The target was the bacterial ribosomal silencing factor RsfS, which keeps the two ribosomal subunits from joining. The site spanned several of its strands, with neighbouring helices and loops, and mixed hydrophobic with polar side chains.

Target sequence: MDSRQATFAAANAAEAKKSLSTVVLDVRQVTLIADYFVIAGGDSTNQVRAIVDSVDEALSKLGYRQRSIEGKADGRWVLLDYGDIIVHVLHEKERNFYKLEQFWNNGLIVPKVEWERSE

The binder was a nanobody of 126 residues, whose three binding loops are called CDR1, CDR2 and CDR3.

Starting sequence: EVQLVESGGGVVQPGGSLRLSCAASGFNLGLFPMYWYRQAAGIERELIASITINGDTNYVDSVKGRFTISRDNSENTMYLQMNSLRAEDTGLYYCARPTIEESFLGLPPNEDSLYWGQGTLVTVSS

This is the structural model for those sequences.
Amino acid sequence: MDSRQATFAAANAAEAKKSLSTVVLDVRQVTLIADYFVIAGGDSTNQVRAIVDSVDEALSKLGYRQRSIEGKADGRWVLLDYGDIIVHVLHEKERNFYKLEQFWNNGLIVPKVEWERSE
Amino acid sequence: EVQLVESGGGVVQPGGSLRLSCAASGFNLGLFPMYWYRQAAGIERELIASITINGDTNYVDSVKGRFTISRDNSENTMYLQMNSLRAEDTGLYYCARPTIEESFLGLPPNEDSLYWGQGTLVTVSS
């Protein structure tokens, strides 16, 4: 499974748990750390943890194992490191969420139509 | 668990060199800006060097041109190369990592929220 298709699976897993404003960033041309970032958000710590679990289940089925996870117990900002894929799941503090998207160049955004799975 | 372990400190004569290491575990060092601080006896810790996730470096004037911060992401380790050491450089040297939020938002380091190593002692004496 290449990292692009696995990233799309992670993004759709977040959407399945009603993630707020899911964003996929293709960072291959700007960093050597990873191929893709996924940014997702929940409106409660319980929803954040549910999104985390959904993403991990989806990536685990594709043979991806967490290298590390930080912040899950607190449920406010969770970072999941799968190597080529880095997933951030944030509690809804909309100002911080918008800052993350504005921090990275909009040209890196993979349009939702490319990754969204139809129901 | 986030852990940082410094090593490489020791006793060195003025003008000598040391290379400090900061071994990280529990997280990918390359995903975070990283810092070196030092603390002389009876003085507050002082930020002396930083490196961003993109590799940009910054130094306080007192070490600029003498110290070089770097990292090796494959070894999950940060380094501080210290050249032309002076007696004033004597102290405990700490590596530090910010929280996820501080890192991603690009906030200046806040000593109250940083993850710290245990420190490694550098003594510059004749």
């Amino acid at each position: 499974m290449d990292s692009r298709q696995a990233t799309f699976a992670a993004a759709n897993a977040a959407e399945a748990k009603k993630s707020l404003s899911t964003v996929v960033l293709d960072v291959r041309q700007v960093t050597l750390i990873a191929d893709y970032f996924v940014i997702a958000g929940g409106d409660s710590t319980n929803q954040v943890r549910a999104i985390v679990d959904s993403v991990d289940e989806a990536l685990s089925k594709l043979g991806y194992r967490q290298r590390s996870i930080e912040g899950k117990a607190d449920g406010r900002w969770v970072l999941l490191d799968y190597g080529d894929i880095i997933v951030h799941v944030l509690h809804e503090k909309e100002r911080n969420f918008y800052k993350l998207e504005q921090f990275w160049n909009n040209g890196l955004i993979v349009p939702k139509v490319e990754w969204e799975r139809s129901e | 668990e986030v852990q940082l372990v410094e090593s490489g400190g020791g006793v060195v004569q003025p003008g000598g060199s040391l290379r400090l290491s900061c071994a990280a575990s529990g997280f990918n060092l390359g995903l975070f800006p990283m810092y070196w601080y030092r603390q002389a006896a009876g003085i507050e810790r002082e930020l002396i060097a930083s490196i961003t996730i993109n590799g940009d470096t910054n130094y306080v004037d007192s070490v600029k041109g003498r110290f070089t911060i770097s990292r090796d992401n494959s070894e999950n380790t940060m380094y501080l190369q210290m050249n032309s050491l002076r007696a004033e450089d004597t102290g405990l040297y700490y590596c530090a990592r910010p929280t996820i939020e501080e890192s991603f938002l690009g906030l200046p380091p806040n000593e109250d929220s940083l993850y710290w190593g245990q420190g490694t002692l550098v003594t510059v004496s004749s």

Numbering runs sequentially along each chain and follows no antibody scheme. All structures and binding outcomes here were predicted by computer, and none was measured.

## Step 1: positions 27, 53, 97 and 105

Giving the binder valine in place of both Phe27 and Ile53, glutamate in place of Arg97 and aspartate in place of Leu105 was likely a major setback. Arg97 had formed a salt bridge with target Glu70, and Ile53 had rested against target Trp104; the other two made only glancing contact. The variant could not be placed reliably on the target. A glutamate facing Glu70 may have been repelled, though no edit was isolated. The starting design remained the current lead.

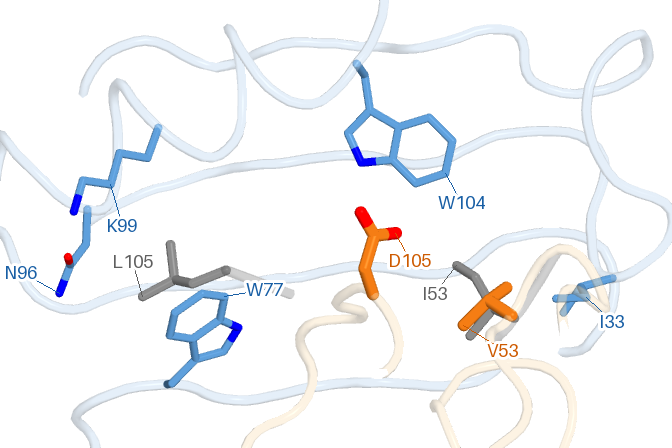
Aspartate in place of Leu105 and valine in place of Ile53, overlaid on the earlier pose, with old side chains gray, new ones orange, and target Ile33, Trp77, Asn96, Lys99 and Trp104 blue. Here and below, any dashes link polar atoms that lie close in one sampled model; the text counts only contacts that most of the models share.

## Step 2: positions 32, 53, 100 and 105

With tryptophan in place of Phe32, glutamine in place of both Ile53 and Leu105, and valine in place of Ile100, the predicted binding outlook was strongly negative. Binder Ile100 had lain against target Glu70, Trp77 and Leu79, with binder Phe32 at the edge of that patch. No dependable complex emerged, perhaps because smaller or more polar side chains covered the hydrophobic surface poorly.

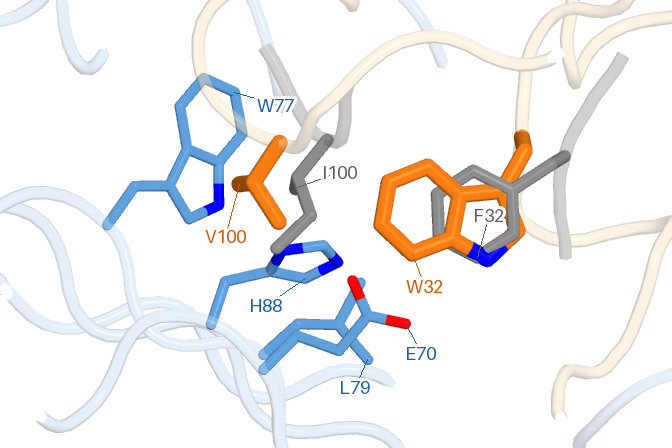
Valine in place of Ile100 and tryptophan in place of Phe32, with target Glu70, Trp77 and Leu79.

## Step 3: positions 30, 31, 53 and 97

With glutamate in place of Gly30, phenylalanine in place of Leu31, valine in place of Ile53 and glutamine in place of Arg97, predicted affinity fell far below that of the current lead. Binder Leu31 had nestled among target Ile33, Asp81 and Ile86. The variant's placement was uncertain, so crowding there and the loss of Arg97's charge were only possible causes.

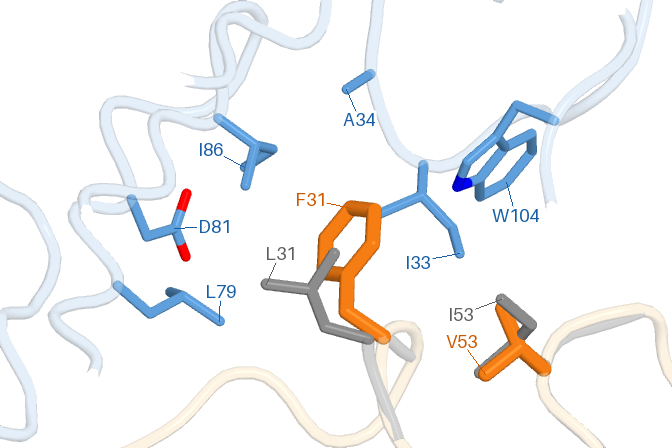
Phenylalanine in place of Leu31 and valine in place of Ile53, overlaid on the earlier pose with target Ile33, Ile86 and Trp104.

## Step 4: position 100

The variant with lysine in place of Ile100 was predicted to engage the target far less strongly than the current lead did. The isoleucine, in CDR3, had covered target Trp77 and Leu79, whereas lysine yielded no trustworthy arrangement. Although target Glu70 offered an opposite charge nearby, burying a charged group in this patch probably cost too much.

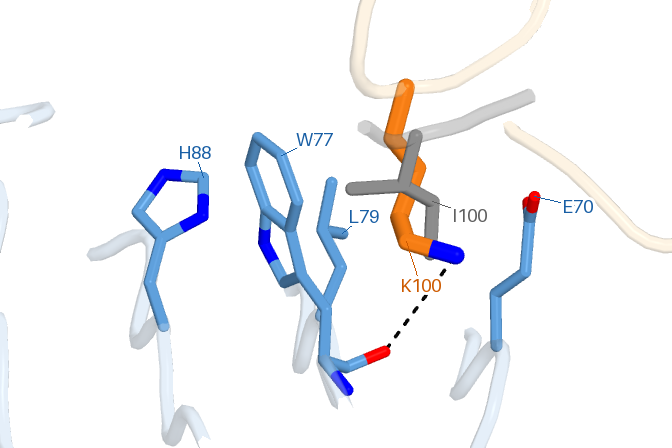
Lysine in place of Ile100, with target Glu70, Trp77 and Leu79.

## Step 5: positions 26, 27, 100 and 104

Carrying leucine in place of Gly26, histidine in place of Phe27, tryptophan in place of Ile100 and leucine in place of Phe104, the binder was expected to attach much less firmly. Its Gly26 and Phe27 had only brushed target Ser68, but Phe104 had sat among target Trp77, His88, Leu100 and Trp104. No clear binding mode remained, possibly because both CDR3 packing residues had changed shape.

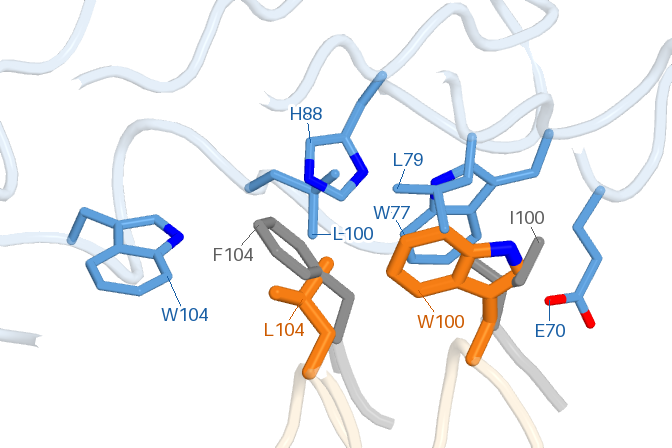
Leucine in place of Phe104 and tryptophan in place of Ile100, with target Trp77, Leu79 and His88.

## Step 6: positions 53, 100, 101 and 104

Phenylalanine in place of Ile53, leucine in place of Ile100, methionine in place of Glu101 and isoleucine in place of Phe104 were together likely a large setback. Each original residue had leaned on target Trp77, Trp104 or both, and the variant found no convincing position. Every replacement was hydrophobic, suggesting that hydrophobicity without a matching shape was insufficient.

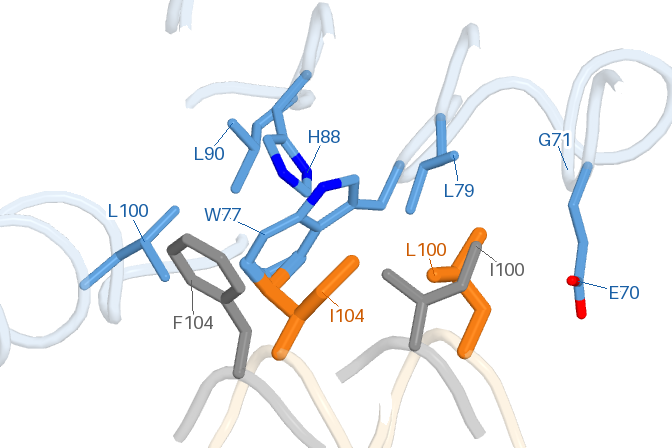
Isoleucine in place of Phe104 and leucine in place of Ile100, with target Trp77, Leu79 and His88.

## Step 7: position 101

For tyrosine in place of Glu101, the binding outlook was likely negative. The tyrosine lay against target Trp77, as the glutamate had, but binder Ile53 lost contact with target Trp104. The bulkier ring may have shifted the nanobody enough to loosen CDR2.

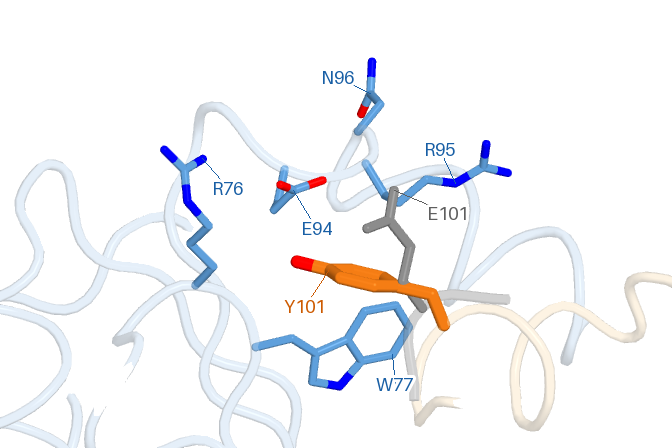
Tyrosine in place of Glu101, with target Arg76, Trp77 and Asn96.

## Step 8: position 31

With asparagine in place of Leu31, computed affinity decreased relative to the current lead. Packing against target Ile33, Asp81 and Ile86 gave way to a hydrogen bond with Asp81. Binder Ile53 exchanged target Trp104 for Ile33, and binder Phe104 reached target Ile39. Apparently these gains did not repay the lost hydrophobic contact.

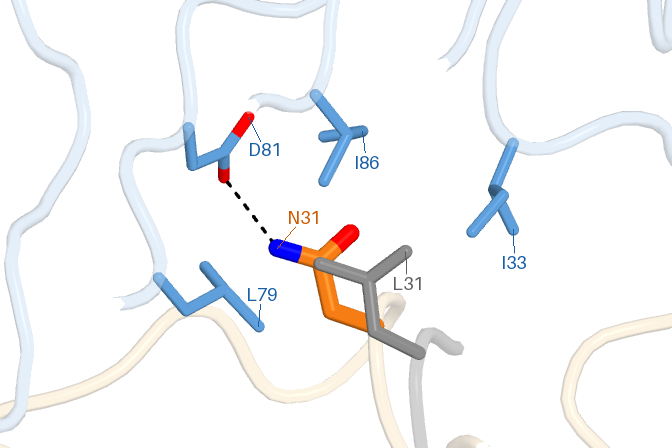
Asparagine in place of Leu31, with target Ile33, Asp81 and Ile86.

## Step 9: position 101

The variant with aspartate in place of Glu101 was modelled as engaging the target more strongly than the current lead did. The shorter acid still touched target Trp77. Elsewhere, binder Asn54 gained a hydrogen bond to target Thr31, while binder Phe104 gained contact with target Leu79 and a backbone hydrogen bond to target Trp104. Removing a methylene group may have let the loops settle closer. This variant became the current lead.

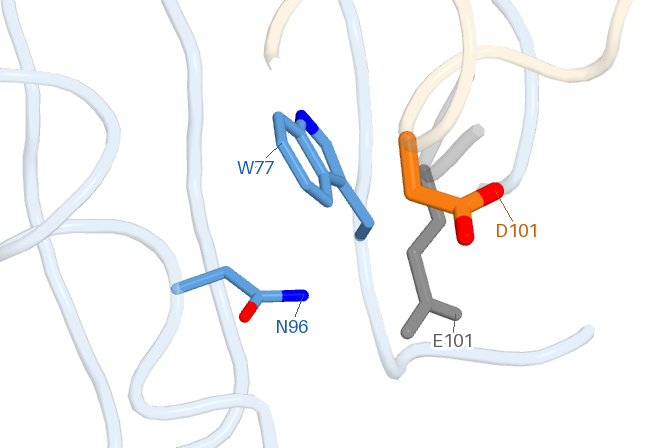
Aspartate in place of Glu101, with target Trp77 and Asn96.

## Step 10: position 31

Carrying asparagine in place of Leu31, now alongside Asp101, the binder was predicted to attach far less firmly. The leucine had still bridged target Ile33 and Ile86, and this time its replacement left no reliable complex. The edit was thus unfavorable in both backgrounds, though the contacts did not explain the larger penalty here.

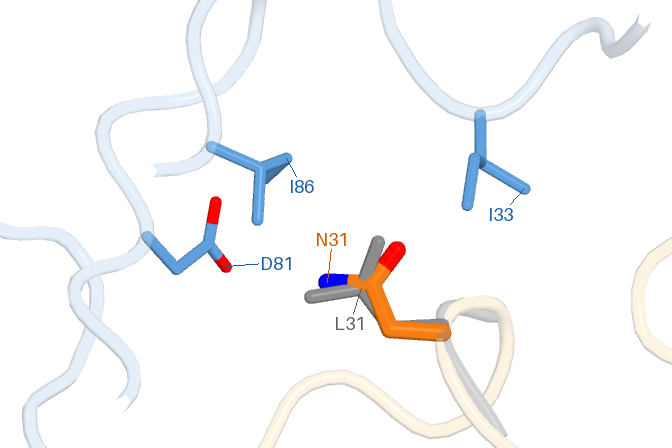
Asparagine in place of Leu31, overlaid on the earlier pose with target Ile33, Asp81 and Ile86.

## Step 11: position 31

Valine in place of Leu31 was likely a severe setback. Leucine's fit against target Ile33, Asp81 and Ile86 gave way to an unresolved interface. Valine is also hydrophobic, but it is shorter and branches nearer the backbone, so reach and shape probably mattered.

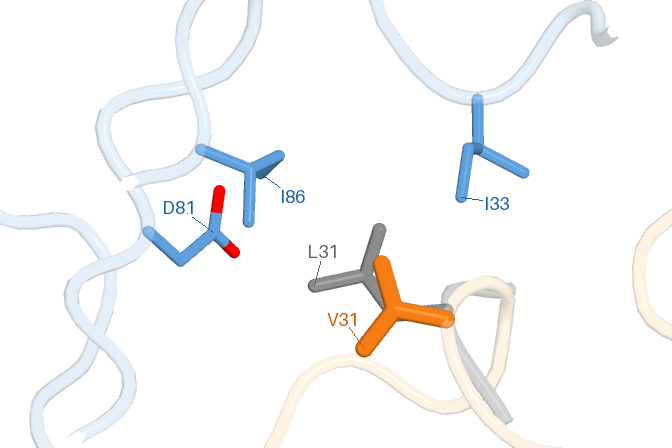
Valine in place of Leu31, overlaid on the earlier pose with target Ile33, Asp81 and Ile86.

## Step 12: position 30

For arginine in place of Gly30, the predicted binding outlook was positive. Glycine had merely grazed target Ile33. Arginine formed a salt bridge with target Asp81 and a hydrogen bond to the backbone of target Gly83, and binder Asn28 also gained a hydrogen bond to Asp81. These CDR1 links apparently outweighed the like charge of nearby target Arg67. The edit joined Asp101 in the current lead.

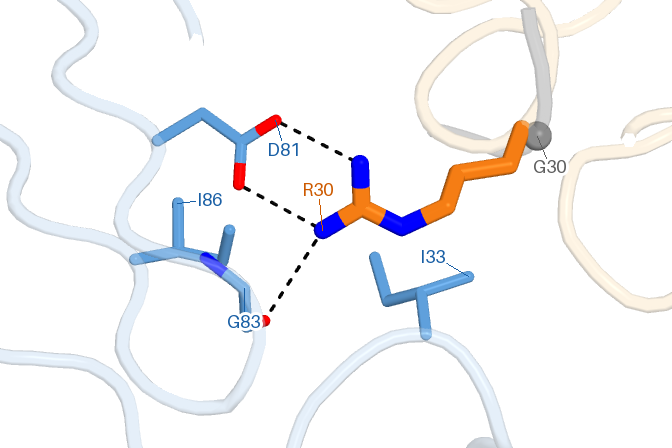
Arginine in place of Gly30, with target Ile33, Asp81 and Gly83.

## Step 13: position 105

With isoleucine in place of Leu105, modelled affinity dropped below that of the current lead. By now the leucine was seated against target Trp77, Asn96, Lys99 and Leu100. Its isomer kept only Leu100 of these and picked up target Tyr98, suggesting that branching near the backbone suited this surface less well.

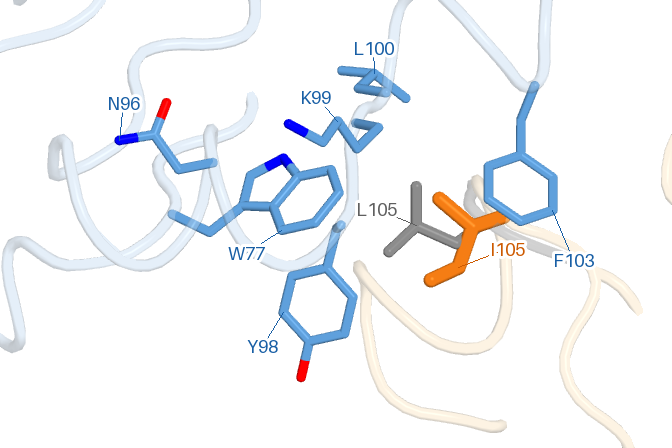
Isoleucine in place of Leu105, with target Trp77, Tyr98 and Leu100.

## Step 14: positions 57, 101, 104 and 113

The variant with isoleucine in place of Thr57, glutamate in place of Asp101, tryptophan in place of Phe104 and threonine in place of Ser113 was predicted to engage the target more strongly than the current lead did. The tryptophan kept phenylalanine's contacts with target Ile33, Phe37, Leu79, His88 and Trp104, including the backbone hydrogen bond, and also reached target Trp77, Ile86 and Leu100. The restored Glu101 stayed against target Trp77 and hydrogen-bonded to target Asn96. Binder positions 57 and 113 made no lasting contact before or after.

The larger ring plausibly filled the hydrophobic patch better, but it was never tested alone. All four edits were carried forward.

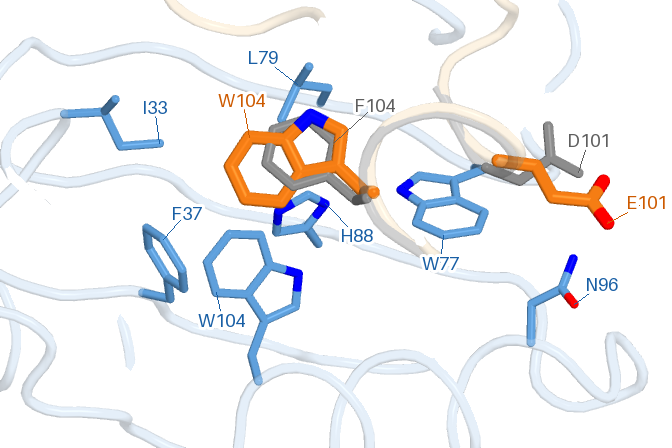
Tryptophan in place of Phe104 and glutamate in place of Asp101, with target Phe37, Trp77, Asn96 and Trp104.

## Step 15: positions 30, 101, 104 and 106

Carrying lysine in place of Arg30, serine in place of Glu101, methionine in place of Trp104 and valine in place of Gly106, the binder was expected to hold on much less firmly. Lysine left target Asp81 and Gly83 for Ile33, serine lost the bond to target Asn96, and methionine retained only target Trp77, His88 and Leu100. Valine settled against target Phe103, but binder Leu105 lost much of its packing. Any of these losses could have contributed.

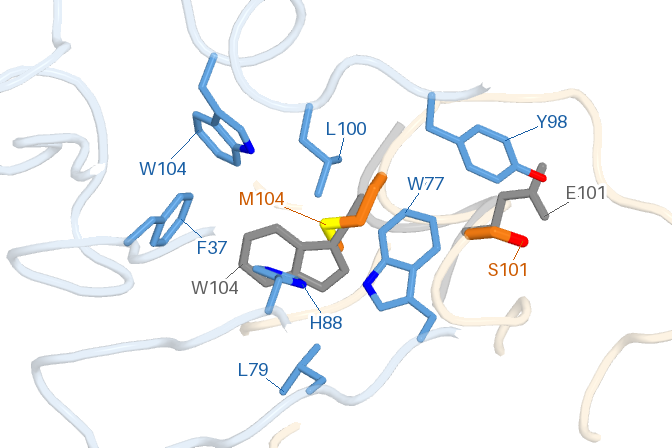
Methionine in place of binder Trp104 and serine in place of Glu101, with target Trp77, His88, Tyr98 and Leu100.

## Step 16: positions 30, 32, 54 and 106

Tyrosine in place of Arg30, glutamate in place of Phe32, arginine in place of Asn54 and aspartate in place of Gly106 likely amounted to a heavy setback. These binder positions had supplied, respectively, the salt bridge to target Asp81, packing against Leu79, the hydrogen bond to Thr31 and a light touch on Phe103. No credible complex was found, and the causes could not be separated.

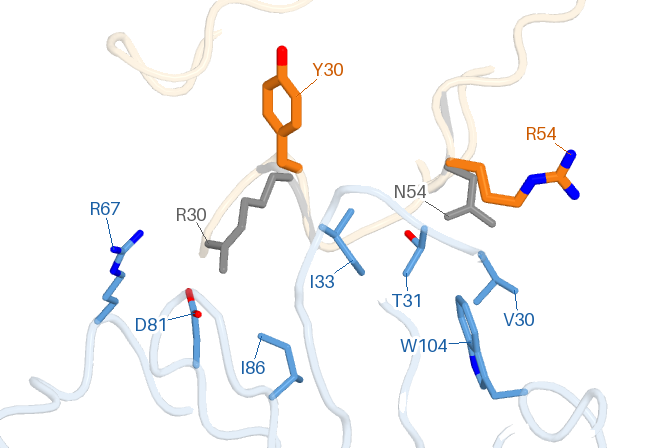
Arginine in place of Asn54 and tyrosine in place of Arg30, overlaid on the earlier pose with target Thr31, Arg67 and Asp81.

## Step 17: position 97

For histidine in place of Arg97, the computed binding outlook was sharply negative. The arginine had paired with target Glu70, and without it the binder's position was ill defined. Histidine, shorter and mostly uncharged at neutral pH, probably could not sustain that salt bridge.

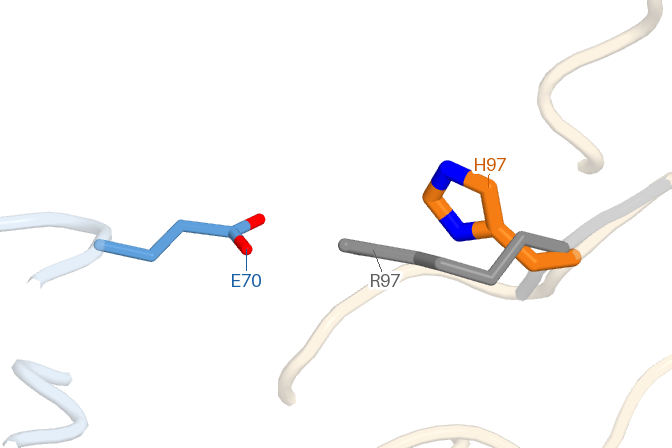
Histidine in place of Arg97, overlaid on the earlier pose with target Glu70.

## What the predictions favored

The best design came from step 14 and was predicted to bind far better than the start. It carried arginine in place of Gly30, isoleucine in place of Thr57, tryptophan in place of Phe104 and threonine in place of Ser113, with position 101 back at glutamate.

Final sequence: EVQLVESGGGVVQPGGSLRLSCAASGFNLRLFPMYWYRQAAGIERELIASITINGDINYVDSVKGRFTISRDNSENTMYLQMNSLRAEDTGLYYCARPTIEESWLGLPPNEDTLYWGQGTLVTVSS

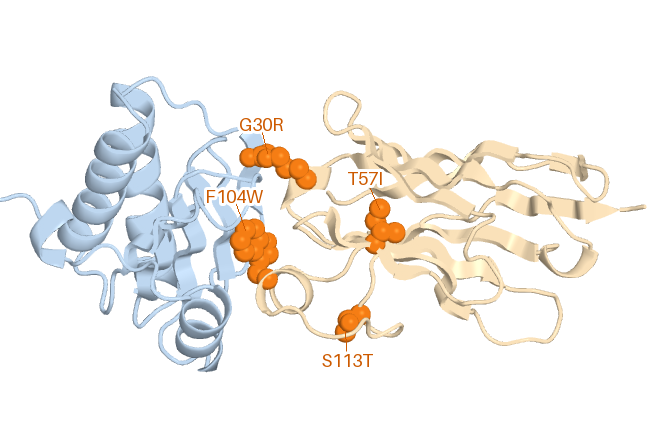
The final complex, with the target pale blue, the binder pale orange, and side chains that differ from the start as orange spheres.

The predictions favored a closely fitted hydrophobic core: binder Leu31 against target Ile86, Ile100 over target Trp77 and Leu79, Leu105 along the target's helical residues, and a large aromatic ring at binder position 104, though support for tryptophan came only from combined edits. Around that core, they favored arginines at binder positions 30 and 97, paired with target Asp81 and Glu70, and an acidic side chain at 101. In CDR2, Ile53 and Asn54 added packing and a hydrogen bond, but neither was varied alone.

The changes to avoid in the binder were asparagine or valine at 31, histidine at 97, lysine at 100, tyrosine at 101 and isoleucine at 105. Even conservative hydrophobic swaps weakened predicted binding, so this target appeared to want the matching shape as well as the matching chemistry.